A binder for this site on Na(+)-translocating NADH-quinone reductase subunit F faces a mixed chemical problem. Helices carrying glutamates, methionines and aromatic rings lie beside largely hydrophobic strands, so a partner must cover nonpolar surface without stranding polar groups away from water.

Target sequence: MEFTEEELHYMAMNFIGEELQKMGFEFLAVNSKLKKHPQFVTYKKNEKNIFVLVQASLPPDDYTRLPAIASKMVAHAREQDARVWFAGVGITHADDLSRKPVKGEAYKLLFNGFNFLS

Starting nanobody (VHH): QVQLVETGGGLVQPGGSLRLSCTASGYTSRFFIYNWVRQAPGKGLEWLSGISGDGSETYYVDSVKGRFTISRDNAKNTLYLQMNSLQPDDTAVYFCARGFSPGIPYAFQYWGQGTQVTVSS

Predicted structure:
């Protein structure tokens, strides 16, 4: 059984949200619904806030490809004196990175670090 | 560093009640959702209930509404699952997990070790 787009989005959101917390960020906003951007707004003392874009992708799509709204988000964040990070998350079957994940079977999250857009 | 520790599992008779606890350590935020998930023998993960990090929002799967109640002590960073009218079908390992959304156990990245609940005569 295949995952829905919403399920894949929440998988990526949960993974990236926890990575941000490990890095010492606190959250000012979290937008978990599909197509609501940015997915996170983070705070850390003495640093600019960060608007974090999160995108889940399935094989064969390139999980590092910037989302179409990236330039608009950079412009918006600049007005708020904030930075923009992109977190692309590939979601695959654990046995084969070219396979889509299947409910009830092991999966793998692919993440090549944050892309600093500003 | 986040740790989640469940306690309160055990053996109960059908129709009985049990209260599970989960103590979370580390940073919390109102944007976290703390969740109860169970796994019956030979079955997949079943999400049951969730509560926001400040306790202001609660969520339940329809099948446990009216029997299970989630709650939270913010000062102790501890969440609870009060389980009433337990039946043999409720036998499972019960896990506490943290995420940013309710209802999708595959998505949670931080889990407790689980506590066994057995409902048997």
């Amino acid at each position: 059984m295949e995952f829905t787009e919403e399920e894949l989005h929440y998988m990526a959101m949960n993974f990236i949200g926890e990575e941000l917390q490990k890095m010492g960020f606190e959250f000012l906003a979290v937008n978990s619904k599909l197509k609501k951007h940015p997915q996170f707004v983070t705070y850390k003392k003495n640093e600019k806030n960060i608007f974090v874009l999160v995108q889940a992708s399935l094989p064969p799509d390139d999980y590092t490809r910037l989302p179409a709204i990236a330039s608009k988000m950079v412009a918006h964040a600049r007005e708020q004196d904030a930075r923009v990070w992109f977190a692309g998350v590939g979601i695959t079957h654990a046995d084969d990175l070219s396979r889509k994940p299947v409910k009830g079977e092991a999966y793998k999250l692919l993440f090549n670090g944050f892309n600093f857009l500003s | 560093q986040v740790q989640l520790v469940e306690t309160g599992g055990g053996l109960v008779q059908p129709g009985g009640s049990l209260r599970l606890s989960c103590t979370a350590s580390g940073y919390t935020s109102r944007f976290f959702i703390y969740n109860w998930v169970r796994q019956a023998p030979g079955k997949g993960l079943e999400w049951l209930s969730g509560i926001s990090g400040d306790g202001s929002e609660t969520y339940y799967v329809d099948s446990v509404k009216g029997r299970f109640t989630i709650s939270r002590d913010n000062a102790k960073n501890t969440l609870y699952l009060q389980m009433n009218s337990l039946q043999p079908d409720d036998t499972a390992v019960y896990f506490c997990a943290r995420g940013f959304s309710p209802g999708i156990p595959y998505a949670f990245q931080y889990w407790g070790q689980g506590t066994q609940v057995t409902v048997s005569s």

Every structure and binding outcome here is a prediction drawn from modeled complexes, not a measurement. Numbering runs sequentially along each chain, without an antibody scheme. Each candidate is made from the parent sequence, the best design so far, and compared with it.

## Candidate 1: position 101

The mutation is S to G at position 101, in CDR3, where serine rests against target Y10. Predicted affinity decreases, and serine stays. Glycine makes a backbone hydrogen bond to Y10, but binder F100 loses contact with target E18. Added loop flexibility may cost more than the bond returns.

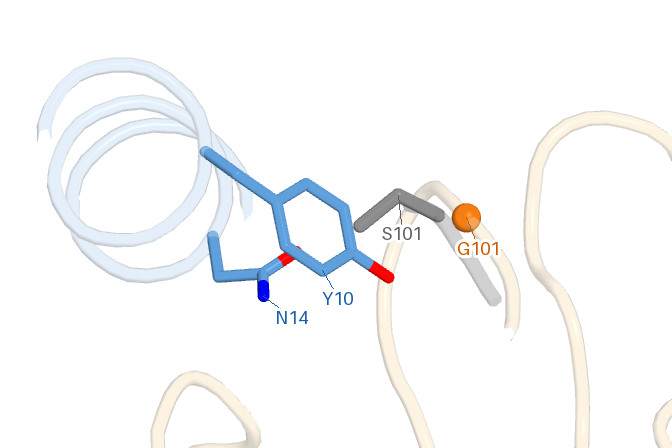
S to G at position 101 near target Y10 and N14, with the old side chain gray, the new residue orange and target residues blue. These views use one predicted model apiece and draw its polar contacts as dashes; some don't hold up in repeat predictions, and the text doesn't count them.

## Candidate 2: positions 104 and 106

I to L at position 104 accompanies Y to D at position 106. Isoleucine touches target E7 and Y10, while tyrosine meets target F3 and bonds through its backbone to target Y107. Predicted binding is essentially unchanged, so neither is kept. Leucine retains only E7, and aspartate preserves both of tyrosine's contacts, suggesting that a ring is not essential there.

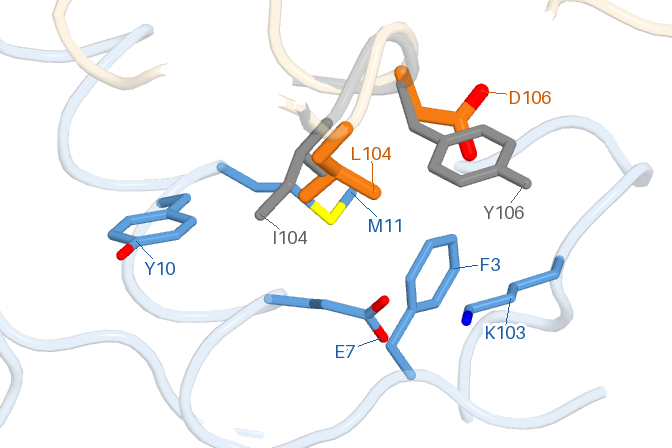
I to L at position 104 and Y to D at position 106, with target F3, E7, Y10, M11 and K103.

## Candidate 3: positions 98 and 100

R to H at position 98 replaces the salt-bridge partner of target E18. F to W at position 100 enlarges a ring seated among target N14, G17, E18, F27, V30 and F40. This candidate ranks far lower and is dropped. Histidine finds no stable contact, tryptophan keeps all but E18, and CDR1 loses some packing. The missing charge pair is a plausible cause, though tryptophan's bulk could contribute.

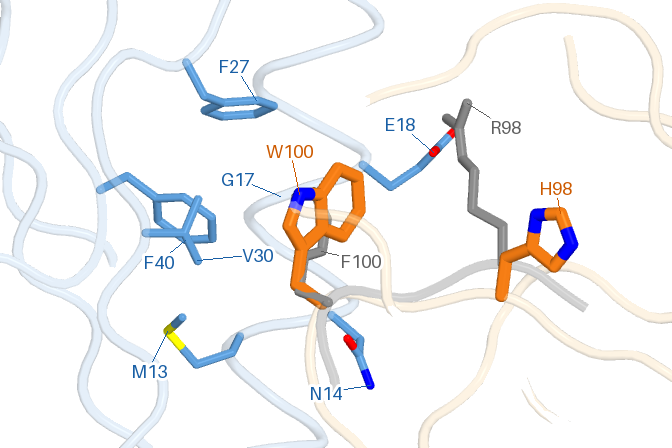
R to H at position 98 and F to W at position 100, with target residues including N14, E18, F27 and F40.

## Candidate 4: positions 99 and 106

Here G to L at position 99 joins Y to V at position 106. Glycine only grazes target N14, and tyrosine contacts target F3 and Y107. Predicted binding is reduced, and the parent sequence stands. Leucine lies against N14, while valine touches target M11 and Y107 but gives up F3 and the backbone hydrogen bond. Several other contacts shift, so either mutation may be reshaping the loop.

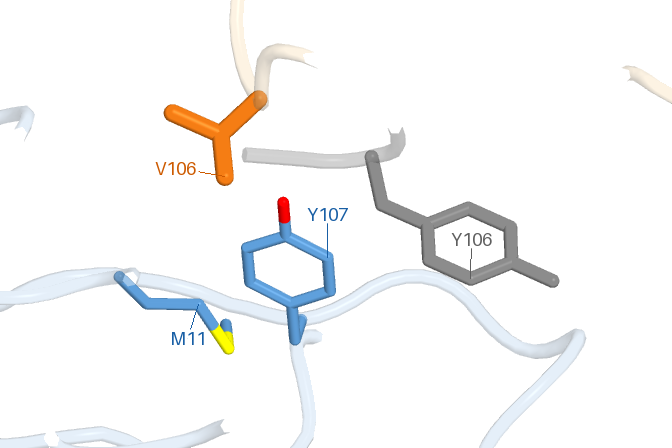
Y to V at position 106 beside target M11 and Y107, with the old binder laid onto the new pose.

## Candidate 5: position 32

In CDR1, F to Y at position 32 adds a hydroxyl to a ring that leans on target F27. Predicted affinity increases, making this the parent sequence. Tyrosine keeps that contact. Elsewhere, binder Y27 gains a hydrogen bond to the target F27 backbone, binder Y110 gains one to target K22, and binder F100 reaches target M13, although some packing on target E18 is lost. The benefit may come from a small resettling of the interface.

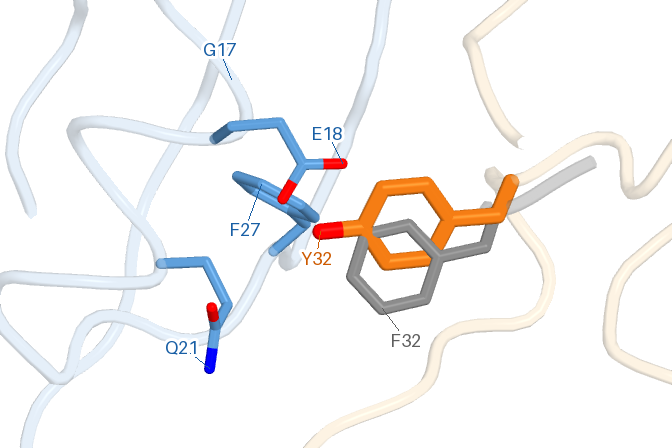
F to Y at position 32, with target G17, E18, Q21 and F27.

## Candidate 6: position 30

R to V at position 30 alters a CDR1 residue with no persistent target contact. The change is computed to be unfavorable, so arginine remains. Valine also lacks a partner, and binder Y110 loses its bond to target K22. Contacts at position 30 itself do not explain the result.

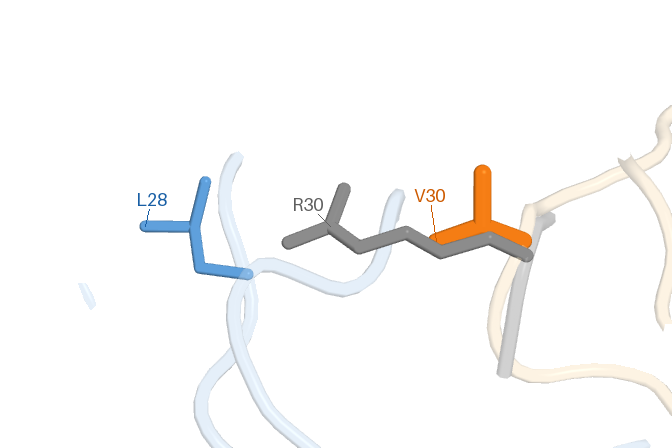
R to V at position 30, with target L28.

## Candidate 7: position 107

A to V at position 107 enlarges a side chain lying against target Y10 and M11, beside a backbone hydrogen bond to target N14. The candidate ranks higher and becomes the parent sequence. Valine preserves these interactions and adds target E7, while binder Y106 reaches target G104. The two extra methyl groups probably fill spare room along the helix.

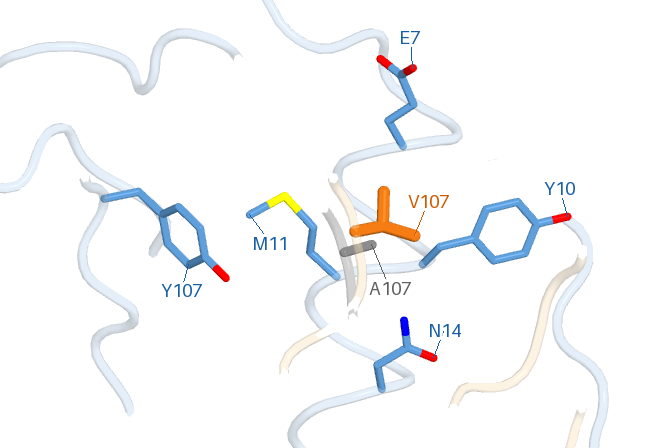
A to V at position 107, with target E7, Y10, M11, N14 and Y107.

## Candidate 8: position 104

I to N at position 104 puts an amide where isoleucine touches target E7 and Y10. Predicted affinity holds about level, and isoleucine stays. Asparagine hydrogen-bonds to E7, which may offset the packing it surrenders.

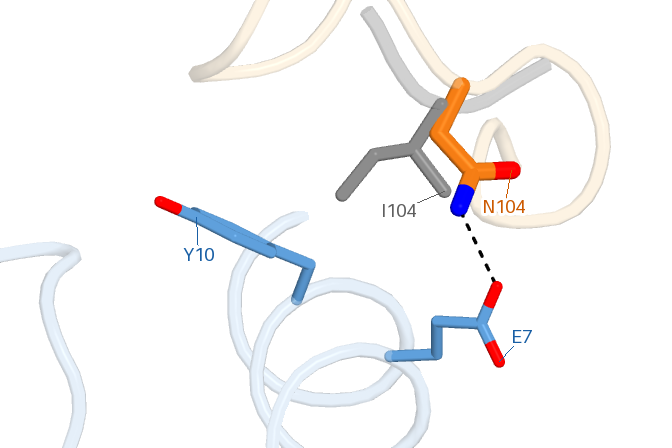
I to N at position 104, with target E7 and Y10.

## Candidate 9: positions 27 and 100

Y to K at position 27 comes with F to L at position 100. Tyrosine contacts target Q21, E26 and F27, and phenylalanine sits among target M13, N14, G17, F27, V30 and F40. The pair ranks about the same and is not adopted. Lysine keeps only Q21. Leucine holds M13, V30, F40 and the backbone bond to N14, perhaps the essential part of the job. A new backbone bond from binder F108 to target Y107 may also compensate.

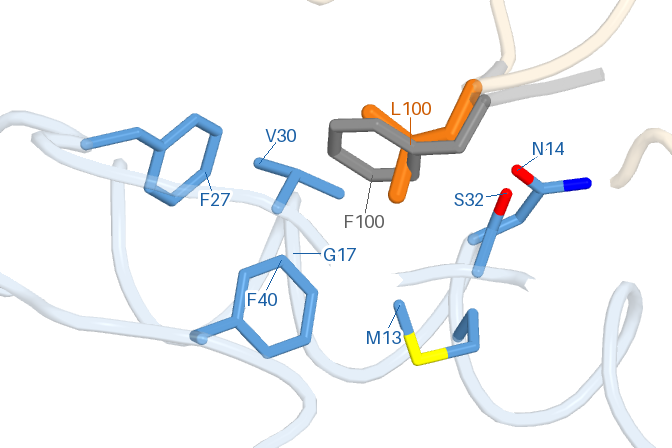
F to L at position 100, with target residues including M13, N14, V30 and F40.

## Candidate 10: position 100

F to I at position 100 changes that same ring between the target's helix and strands, this time alone. Predicted affinity decreases, so phenylalanine is retained. Isoleucine touches target Y10, M13 and V30 and keeps the backbone bond to target N14, but misses target F40, which leucine reaches. Branching close to the backbone may suit this pocket poorly, although the leucine comparison involves a second mutation.

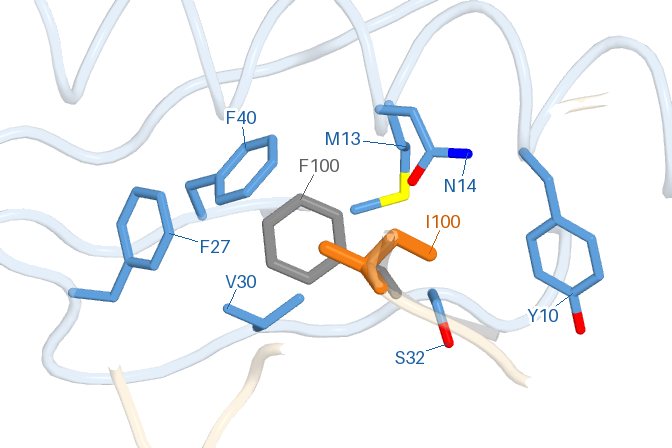
F to I at position 100, with target residues including Y10, M13, V30 and F40.

## Candidate 11: position 31

F to D at position 31 substitutes a charge for a ring spanning target F27, L28, A29 and V30. Predicted binding is effectively unchanged, and the mutation is left behind. Aspartate touches only V30. New backbone bonds, from binder V2 to target E18 and binder F108 to target Y107, may balance the loss.

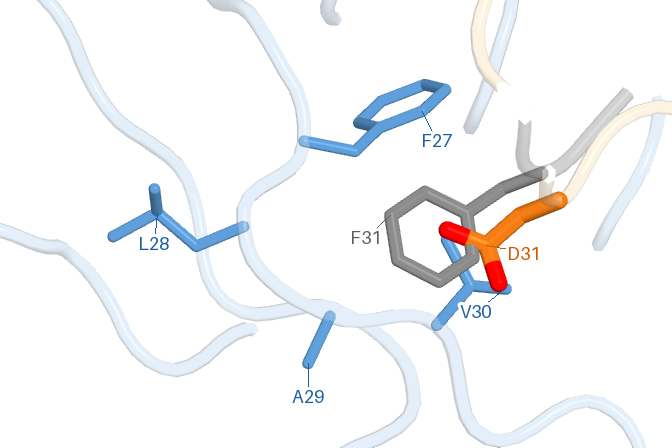
F to D at position 31, with target F27, L28, A29 and V30.

## Candidate 12: position 101

S to F at position 101 places a ring where serine meets only target Y10. The change is computed to be roughly neutral and is not carried forward. Phenylalanine contacts target Y10, M13, N14 and S32, so touching more surface need not raise predicted affinity. Covering polar groups may carry an offsetting cost.

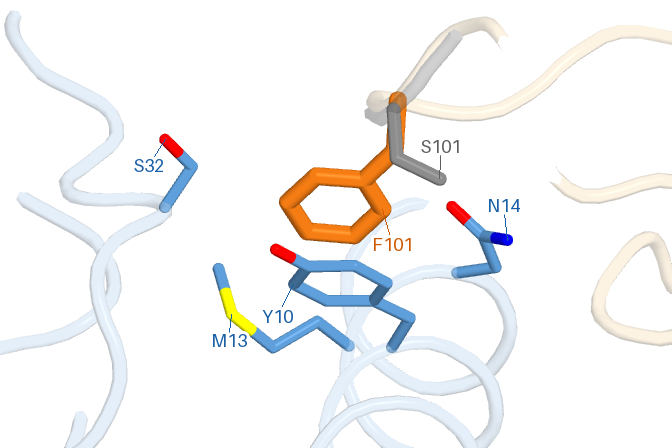
S to F at position 101, with target Y10, M13, N14 and S32.

## Candidate 13: positions 101 and 104

S to Y at position 101 is paired with I to L at position 104. Both old residues touch target Y10, and isoleucine also meets target E7. Predicted binding is improved, and both mutations enter the parent sequence. The new residues keep the same partners. Farther along the loop, binder F108 gains a backbone bond to target Y107, while binder Q109 trades its bond to that tyrosine for one to the target M11 backbone. CDR3 may be better seated, but neither mutation can take the credit alone.

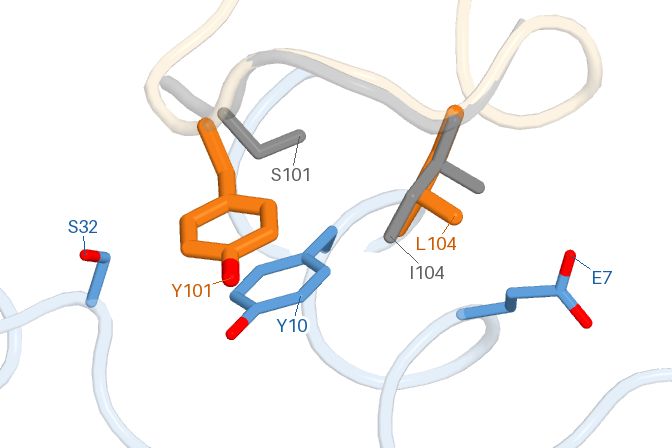
S to Y at position 101 and I to L at position 104, with target E7, Y10 and S32.

## Candidate 14: positions 99 and 106

G to Y at position 99 accompanies Y to W at position 106. Glycine just brushes target N14, while the old tyrosine rests on target F3 and K103. The candidate ranks far lower and is discarded. Its modeled placement is too uncertain for new contacts to be read. Crowding at position 99 would fit both this result and candidate 4, but each also changes position 106.

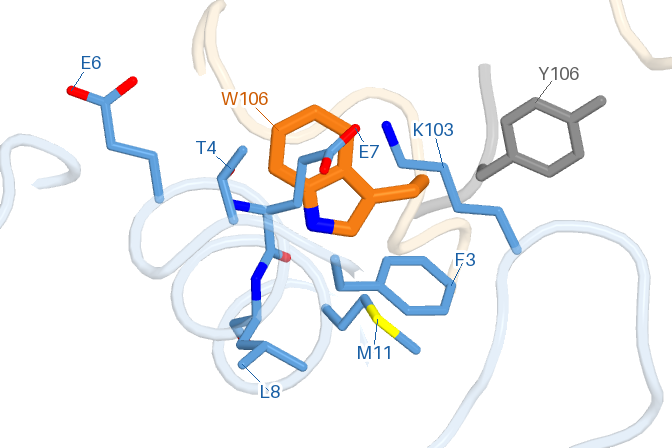
Y to W at position 106 near target F3, E7, M11 and K103, with the variant laid onto the earlier design's pose.

## Candidate 15: position 27

Y to F at position 27 removes the hydroxyl from a residue that touches target Q21 and E26 and bonds to the target F27 backbone. Predicted affinity scarcely moves, and tyrosine stays. The new ring only skims Q21, but binder S29 now meets target F27 and binder Y32 meets target Q21, possibly making up the difference.

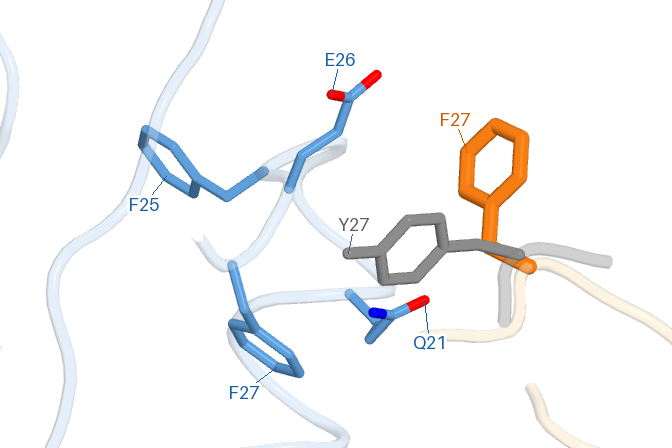
Y to F at binder position 27, with target Q21, F25, E26 and F27.

## Candidate 16: position 27

Y to W at position 27 puts a larger ring in place of the tyrosine contacting target Q21, E26 and F27. It ranks about level with the parent sequence, which is retained. Tryptophan makes only glancing contact with Q21, and binder S29 and Y32 gain the same contacts as before, again suggesting compensation within CDR1.

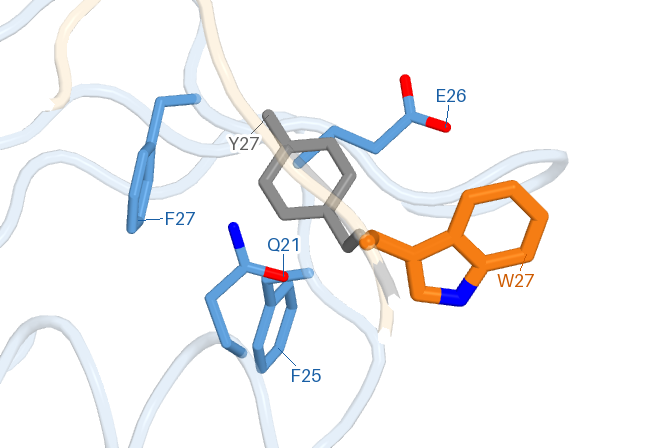
Y to W at binder position 27, with target Q21, F25, E26 and F27.

## What the predictions favor

Candidate 13 is the best design overall and ranks far above the start in predicted binding. It carries F to Y at position 32, S to Y at position 101, I to L at position 104 and A to V at position 107, and its interface is modeled with confidence.

Final sequence: QVQLVETGGGLVQPGGSLRLSCTASGYTSRFYIYNWVRQAPGKGLEWLSGISGDGSETYYVDSVKGRFTISRDNAKNTLYLQMNSLQPDDTAVYFCARGFYPGLPYVFQYWGQGTQVTVSS

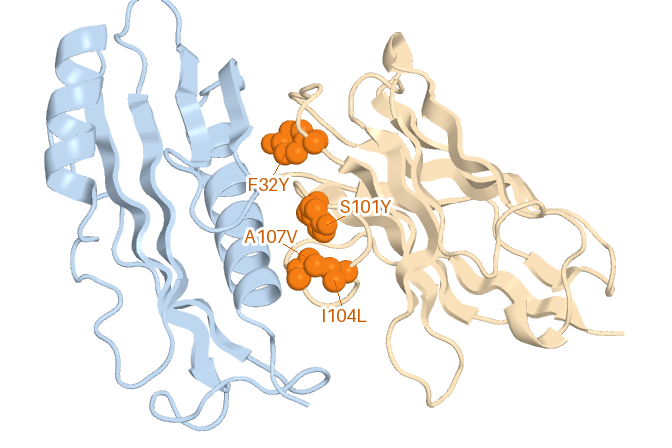
The final complex, with the target pale blue, the binder pale orange and side chains that differ from the start as orange spheres.

The predictions favor an interface carried mainly by CDR3. Position 100 suits a hydrophobic side chain that reaches target V30 and F40, as phenylalanine does, alongside an arginine at 98 paired with target E18. Valine is preferred to alanine at 107, and tyrosine at 101 with leucine at 104 is favored as a pair around target Y10. Backbone hydrogen bonds to target N14 and Y107 accompany this packing.

In CDR1, the predictions favor tyrosine at 32 and arginine over valine at 30, while positions 27 and 31 tolerate the replacements tried. They disfavor glycine at 101, isoleucine at 100, histidine at 98 combined with tryptophan at 100, and a bulky residue at 99 combined with a change at 106.